Editing a nanobody against a bacterial peptidase

The target, a bacterial peptidase or one domain of it: MILSFRSRGLKRLHVKGDPRGLNPQHVAKIELILDMLDHARAPEDMNLAKLDFHKLTGENPPRWSVHINGNWCITFAFDGEDVVAVDYEDYH

The starting nanobody, numbered sequentially along the chain: QVQLQESGGGLVQAGGSLRLSCVASGRVDGTLNTVWFRQAPGKERKFVAAILTSRTSYAESVKGRFTISRDNAKNTVHLQMNSLKPEDTAVYYCHSVDSVTLDSYWGKGTQVTVSS

The two are predicted to dock like this:
């Protein structure tokens, strides 16, 4: 279950269904990724080929990334079986 | 290879209704998480409504007037548009992502024109 967000835009979309603050062309995939994260129990549940799932180097506590489109990613950490600190980042 | 085709657009008077369809042809492995956009001439493409596996989302400007629904047996997503206003005039596009393969597909758009 997602317990917290760094991105106000992702939180608004997840909680209220309101896409303000997000690129509209990403919304379909972002909503899918957030639904997957909400049901995930471990980081590896996000390890799908099209998502380019990987652990971020040098993060303490550990964080992971999945790709949306182009350089844009959703990043997140785990607290036990829950997802925390979900963010929407451009990795140019 | 999946292709999306929008239909159901047209000319309607203010206060009227239209029902748009987004039909996927080809093999779909999961459900199609679908977003409707609209674009008026000279303006940016704007979010209208989305349908996921378990929830729907609407732009504030269309809440209570538009309803998105899915018919998985026909790989079709509908957008029921009621109480139409001139500001709803735009080309409406659908964009879908297969929930299993994560492949992304775009439609070519359908014109909606609402006259006062």
């Amino acid at each position: 279950m997602i317990l917290s967000f760094r991105s106000r835009g992702l939180k608004r979309l997840h909680v209220k269904g309101d896409p303000r603050g997000l690129n509209p062309q990403h919304v379909a995939k972002i909503e899918l990724i957030l639904d997957m994260l909400d049901h995930a129990r471990a980081p590896e549940d996000m390890n799908l080929a099209k998502l380019d799932f990987h652990k971020l180097t040098g993060e303490n506590p550990p964080r992971w990334s999945v790709h949306i489109n182009g350089n844009w990613c959703i990043t997140f950490a785990f607290d036990g079986e829950d997802v925390v600190a979900v963010d929407y980042e451009d990795y140019h | 290879q999946v292709q999306l085709q929008e239909s159901g657009g047209g000319l309607v008077q203010a206060g009227g209704s239209l029902r748009l369809s987004c039909v996927a042809s080809g093999r779909v492995d999961g459900t199609l998480n679908t977003v409707w956009f609209r674009q008026a001439p000279g303006k940016e493409r704007k979010f209208v409504a989305a349908i996921l596996t378990s929830r729907t989302s609407y732009a504030e400007s269309v809440k209570g007037r538009f309803t998105i629904s899915r018919d998985n047996a026909k790989n079709t997503v509908h957008l029921q548009m009621n109480s139409l206003k001139p500001e709803d005039t735009a080309v409406y596009y659908c964009h879908s992502v297969d929930s299993v393969t994560l492949d992304s597909y775009w439609g070519k758009g359908t014109q909606v024109t609402v006259s006062s």

All structures and effects on binding described here were predicted by computer, and none was measured.

1. The first trial made the edit Ser57His in CDR2 of the starting design, which served as the template. The result was a predicted loss. The binder's small serine had rested against Gly17, in a loop of the target, but the histidine variant could not be placed on the target with confidence. An imidazole ring may have been too bulky to lie so close to the loop's backbone. The template was kept.

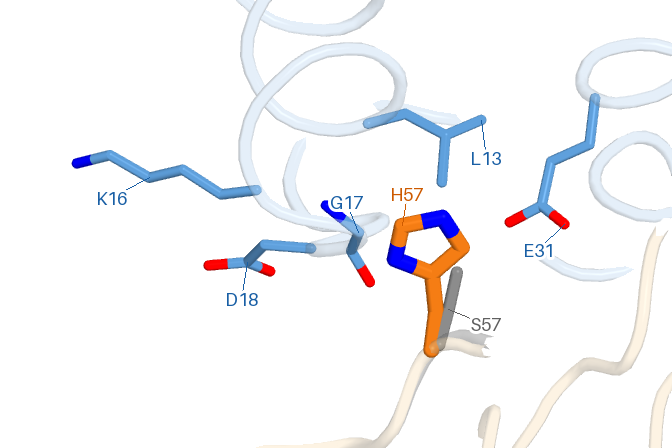
Ser57His laid onto the template's pose near target Gly17 and Glu31, with the old side chain in gray, the new one in orange and target residues in blue. The close-ups each come from a single predicted structure, whose polar contacts are dashed; only those that persist from model to model count as bonds in the text.

2. Thr53Ile, also in CDR2, left predicted binding essentially unchanged. The threonine had made no consistent contact with the target, whereas the isoleucine reached Leu32 on a target helix. Replacing a hydroxyl with hydrocarbon suits a leucine neighbor, but this added contact brought no clear benefit, and the edit was not adopted.

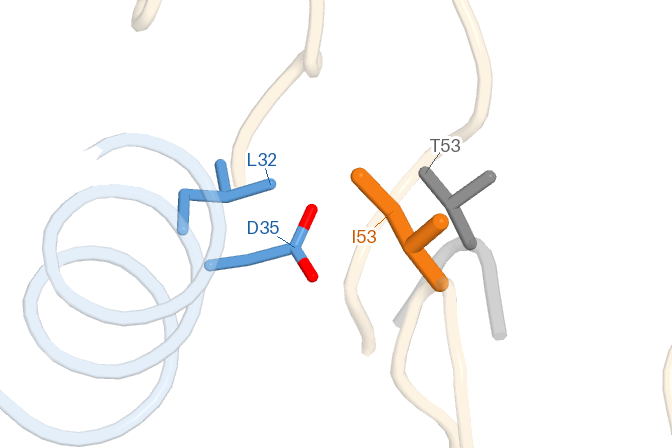
Thr53Ile with target Leu32 and Asp35.

3. Val35Ala in CDR1 was combined with Leu52Tyr in CDR2, and a large predicted loss followed. In the template, the binder's Val35 had lain against target Val27 and Ala28, and its Leu52 against target Glu31, all on the same helix. The variant had no reliable bound structure. Alanine could have left a gap while tyrosine crowded the helix, but the trial did not separate these possibilities. Both edits were discarded.

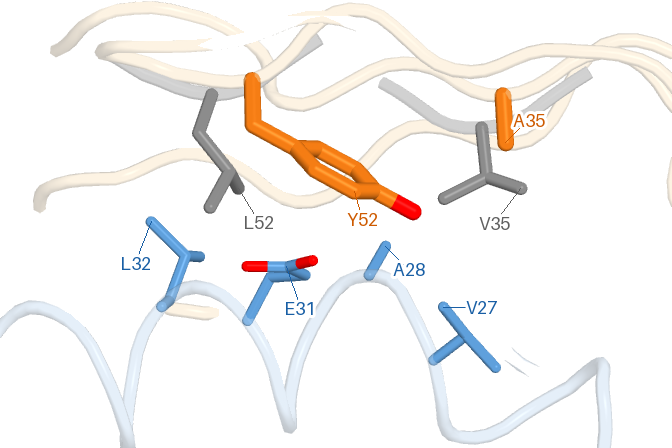
Leu52Tyr and Val35Ala with target Val27, Ala28, Glu31 and Leu32.

4. Asp29Ser in CDR1, together with Thr53Ile and Ser54Arg in CDR2, produced a predicted gain. None of the original residues had touched the target consistently, and Ser29 did not either. Ile53 again met target Leu32. Arg54 formed a hydrogen bond to target His14 and salt bridges with Asp35 and Asp38, a natural match for a long, positively charged side chain. The binder's Asn33 also began to pack against target Ala28 and hydrogen-bond to its backbone. Since Thr53Ile alone had been neutral, the gain presumably required at least one of the other edits. Arginine was the more visible candidate, though its effect was not isolated. This variant became the template.

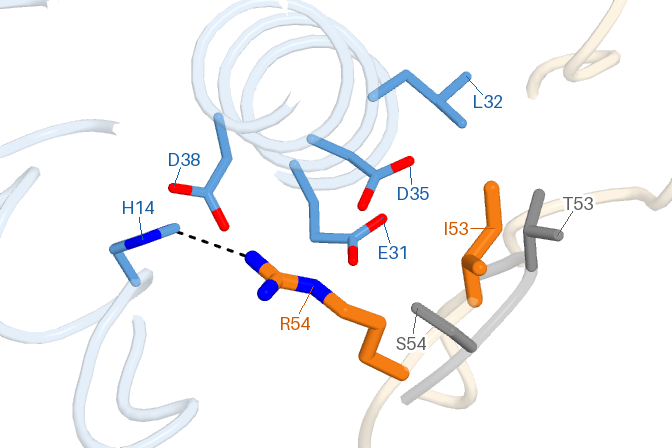
Thr53Ile and Ser54Arg with target His14, Glu31, Leu32, Asp35 and Asp38.

5. With Ser99Asn in CDR3, the outcome was a predicted loss. Both serine and asparagine lay against target Leu32, and the binder's Arg54 even added packing against target Asp35, so the contacts did not explain the decline. One possibility was that the larger amide fitted less comfortably into the space beside Leu32. Serine was retained.

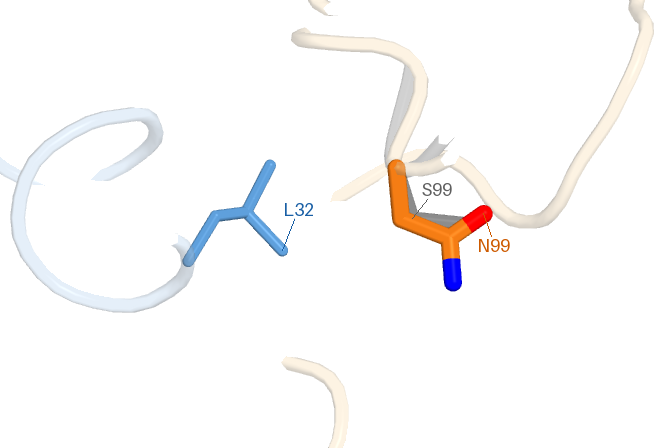
Ser99Asn with target Leu32.

6. Pairing Ile53Ala in CDR2 with Asp98Phe in CDR3 gave a large predicted loss. The binder's Ile53 had packed against target Leu32, which Asp98 only grazed, and the variant's position on the target was uncertain. Alanine removed most of a hydrophobic side chain, while phenylalanine put a large ring in place of a small charged group. Earlier designs had bound in the models without a steady contact from position 53, which cast some suspicion on the ring, but neither edit was tested alone. The template stood.

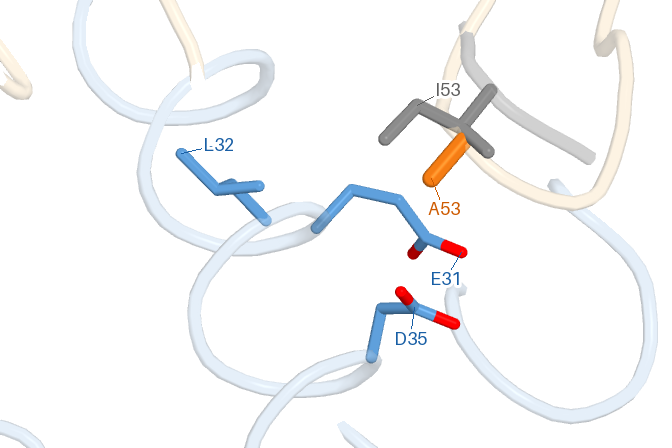
Ile53Ala with target Glu31, Leu32 and Asp35.

7. Leu52Gly in CDR2 and Leu102Ile in CDR3 together caused a large predicted loss. The binder's Leu52 had covered part of target Glu31, and its Leu102 had joined target Leu32 and Leu51 in a hydrophobic cluster. No dependable complex was obtained for the variant. Glycine removes the side chain altogether, and isoleucine, though just as hydrophobic as leucine, branches closer to the backbone. Either change could have spoiled the fit, and both leucines were kept.

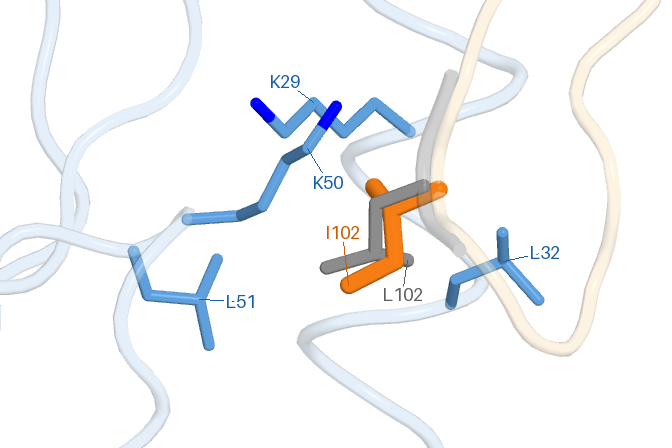
Leu102Ile laid onto the template's pose near target Lys29, Leu32, Lys50 and Leu51.

8. This trial introduced Leu52Ile and Arg54Pro in CDR2 and Ser99Pro in CDR3. The predicted loss was large. In the template, Leu52 had contacted target Glu31, Arg54 had bonded to target His14, Asp35 and Asp38, and Ser99 had touched target Leu32. The variant could not be positioned reliably. Proline cannot reproduce arginine's side-chain bonds, and it restricts the backbone and removes its amide hydrogen, so both loops may have changed shape. The share of each edit remained unknown, and none was carried forward.

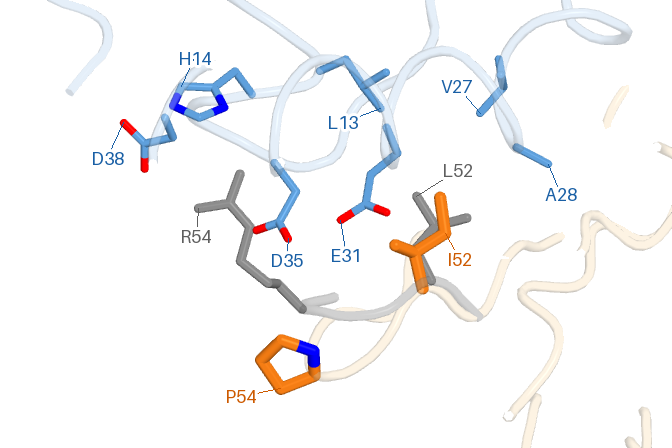
Leu52Ile and Arg54Pro laid onto the template's pose near target His14, Val27, Glu31, Asp35 and Asp38.

9. The single edit Val97Leu in CDR3 led to a large predicted loss. The binder's valine had nestled against Ala28, Lys29 and Leu32 of the target helix, whereas leucine yielded no convincing bound arrangement. Leucine is also hydrophobic, but it is one carbon larger and branches farther out. The result suggested a snug site where shape mattered as much as hydrophobicity. Valine stayed in the template.

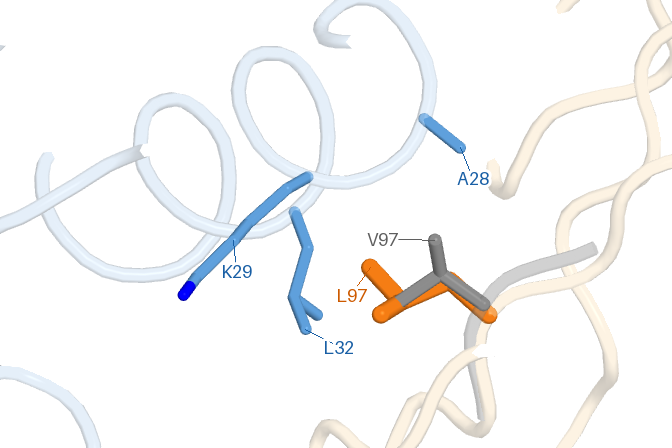
Val97Leu with target Ala28, Lys29 and Leu32.

10. Leu52Ala and Arg55Phe in CDR2, made with Thr101Ile in CDR3, resulted in a predicted loss. Ala52 only brushed target Glu31, against which leucine had packed. Arg55 had hydrogen-bonded to the backbone of target Val15 and lain along Lys16 and Gly17; phenylalanine gave up that bond and rested on Gly17 and Glu31. Position 101 stayed at the fringe of target Lys50, and the binder's Val35 picked up a contact with target Val27. Thinner packing at position 52, or a nonpolar ring beside a carboxylate, might have been responsible. The template was unchanged.

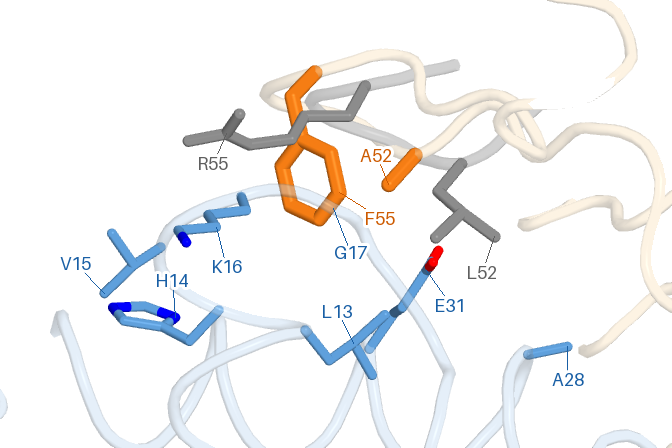
Arg55Phe and Leu52Ala with target His14, Val15, Lys16, Gly17 and Glu31.

11. A large predicted loss came from combining Arg54Gln and Arg55Lys in CDR2 with Leu102Ala in CDR3. The template's Arg54 had engaged target His14, Asp35 and Asp38, its Arg55 the target loop from Val15 to Gly17, and its Leu102 target Leu32 and Leu51. The variant's binding mode was unresolved. Glutamine cannot form salt bridges, lysine keeps the charge but offers a different hydrogen-bonding geometry, and alanine is probably too short to fill leucine's place. Any of these could have contributed, and all were dropped.

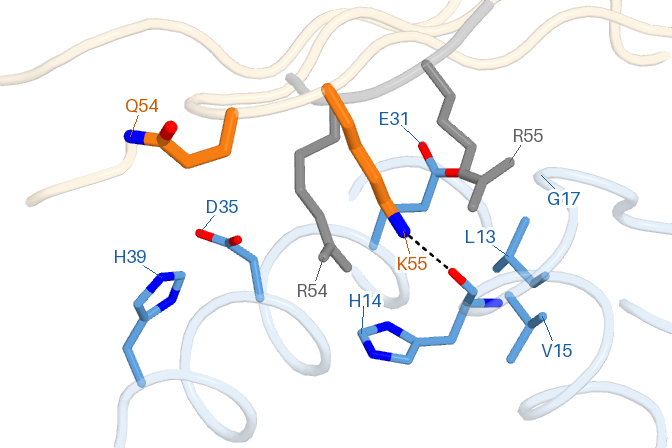
Arg55Lys and Arg54Gln with target His14, Val15, Gly17, Glu31 and Asp35.

12. Ile53Leu and Arg55Gln, both in CDR2, brought a predicted gain. Where isoleucine had met only target Leu32, Leu53 lay across Glu31, Leu32 and Asp35 and hydrogen-bonded to Glu31 through its own backbone. Gln55 exchanged arginine's contacts with target Val15 and Lys16 for a hydrogen bond to the backbone of Gly17, against which it still packed. The binder's Arg54 also gained a backbone hydrogen bond to Glu31, and its Leu52 reached target Val27, although its Val35 lost touch with target Ala28. CDR2 appeared to have settled more closely onto the helix, with its backbone serving the glutamate. The credit belonged to the pair, and both edits entered the template.

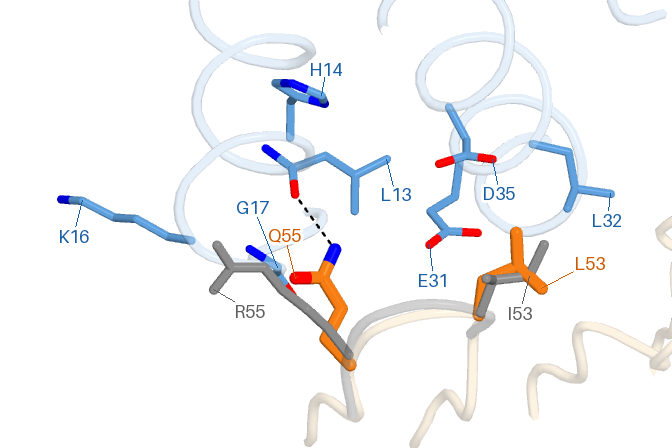
Arg55Gln and Ile53Leu with target Gly17, Glu31, Leu32 and Asp35.

13. On its own, Leu52Glu in CDR2 gave a large predicted loss. The binder's leucine had been packing against target Val27 and Glu31, and the glutamate variant found no trustworthy placement. The edit would have set a negative charge beside both a hydrophobic side chain and another carboxylate, so lost packing and repulsion were plausible causes. Leucine was retained.

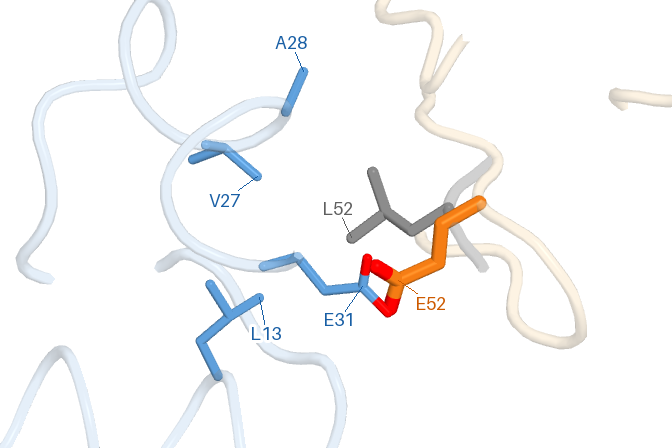
Leu52Glu laid onto the template's pose near target Leu13, Val27, Ala28 and Glu31.

14. For Ser99Ile in CDR3, the outcome was a large predicted loss. Isoleucine touched target Leu32 as serine had, but the binder's Leu53 no longer packed against target Glu31. A hydrophobic residue might seem a good partner for leucine, yet the extra bulk may have shifted the binder on the helix. Polar asparagine had also fared worse here, so limited room was a better explanation than polarity. The edit was rejected.

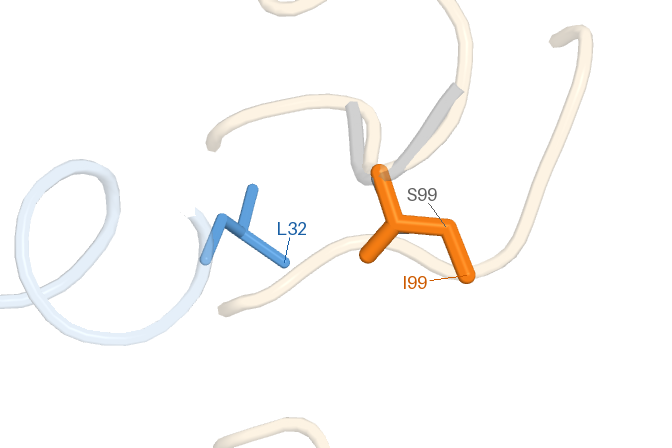
Ser99Ile with target Leu32.

15. Leu53Ser and Arg54Pro in CDR2 were made alongside Leu102Ile in CDR3, with a large predicted loss. In the template, the backbones of Leu53 and Arg54 had bonded to target Glu31. Their side chains had supplied packing along the helix and a salt bridge to target Asp35, respectively, while Leu102 had contacted target Leu32 and Leu51. The variant gave no credible complex. Serine offers little hydrophobic surface, proline cannot donate a backbone hydrogen bond, and isoleucine would reshape the leucine cluster. These effects could not be told apart, and the template was kept.

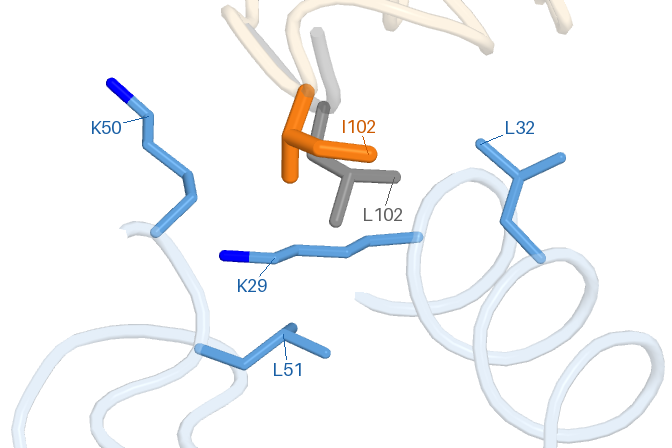
Leu102Ile laid onto the template's pose near target Lys29, Leu32, Lys50 and Leu51.

16. Gln55Gly in CDR2 yielded a predicted gain. Glutamine had packed against target Gly17 and bonded to its backbone, whereas glycine made no lasting contact. Next door, the binder's Arg54 gained a hydrogen bond to the backbone of target His14 and lost its salt bridge with Asp35. The contacts alone did not account for the improvement. Glycine can adopt backbone angles that are difficult for other residues, and it may have relieved strain in the CDR2 turn. The variant became the template.

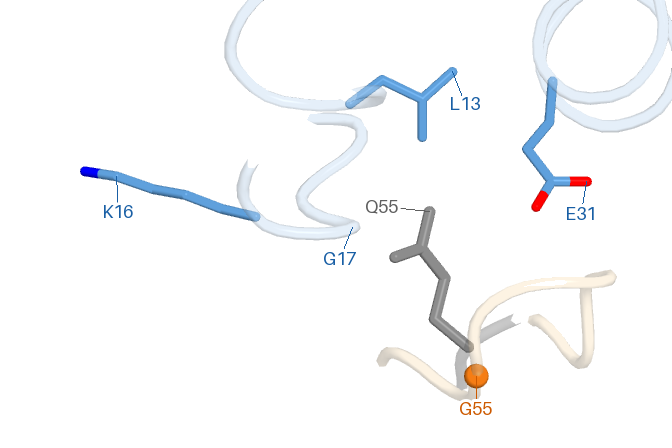
Gln55Gly with target Leu13, Lys16, Gly17 and Glu31.

17. Ser57Arg in CDR2 with Leu102Glu in CDR3 produced a large predicted loss. The binder's Ser57 had rested on target Pro19 and its Leu102 on target Leu32 and Leu51, but the variant could not be located on the target with any certainty. Arginine may have crowded the loop, as was suspected of histidine. Glutamate would have put a charge into a hydrophobic cluster, a cost that nearby target Lys50 might not repay. Neither edit was isolated, and neither was kept.

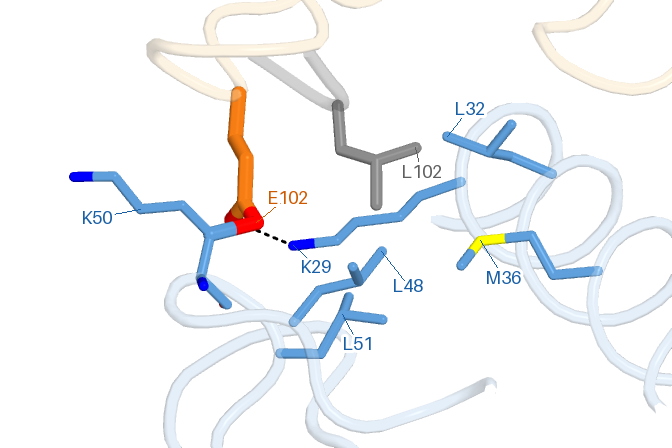
Leu102Glu with target Leu32, Met36, Leu48, Lys50 and Leu51.

The best design overall was the template from trial 16: QVQLQESGGGLVQAGGSLRLSCVASGRVSGTLNTVWFRQAPGKERKFVAAILLRGTSYAESVKGRFTISRDNAKNTVHLQMNSLKPEDTAVYYCHSVDSVTLDSYWGKGTQVTVSS

It differed from the start by Asp29Ser, Thr53Leu, Ser54Arg and Arg55Gly. Together these gave a large predicted gain and a confidently modelled interface.

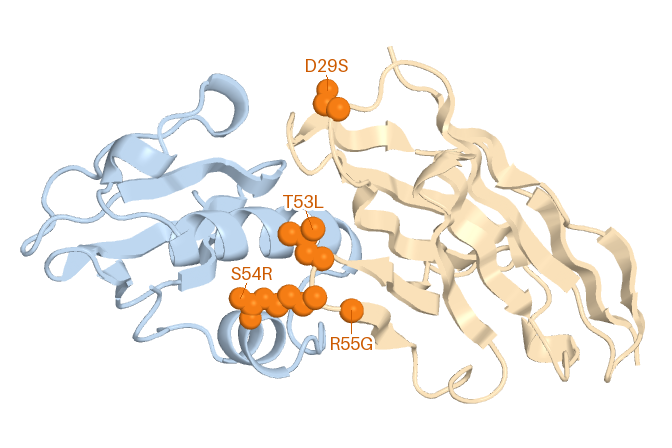
The final complex, with the target in pale blue, the binder in pale orange and the side chains that differ from the start as orange spheres.

The predictions favored a binder that closely covered the target helix from Pro24 to Asp35. Target Leu32 was the hub, contacted by the binder's Asn33, Leu53, Val97, Ser99 and Leu102. Position 97 favored compact valine over leucine, and position 99 small serine over asparagine or isoleucine. Leucine at 102 extended the hydrophobic contact to target Leu51, although its replacements were tested only alongside other edits.

Target Glu31 was best served by hydrogen bonds from Asn33 and the backbone at 53 and 54, flanked by leucines at 52 and 53. Arginine at 54 accompanied a predicted gain and ended up bonded to target His14, but its salt bridges proved dispensable. Near the target loop, the models preferred glycine at 55 and serine at 57. At the edges, the binder's Phe37, Phe47 and Trp106 covered target Pro24 and Gln25, and its Asp103 paired with target Lys50, though none of these was varied.

The predictions argued most directly against added bulk at 57, 97 and 99 and a negative charge at 52. Less certainly, because the edits came in groups, they disfavored proline at 54 or 99 and small or charged replacements for the interface leucines.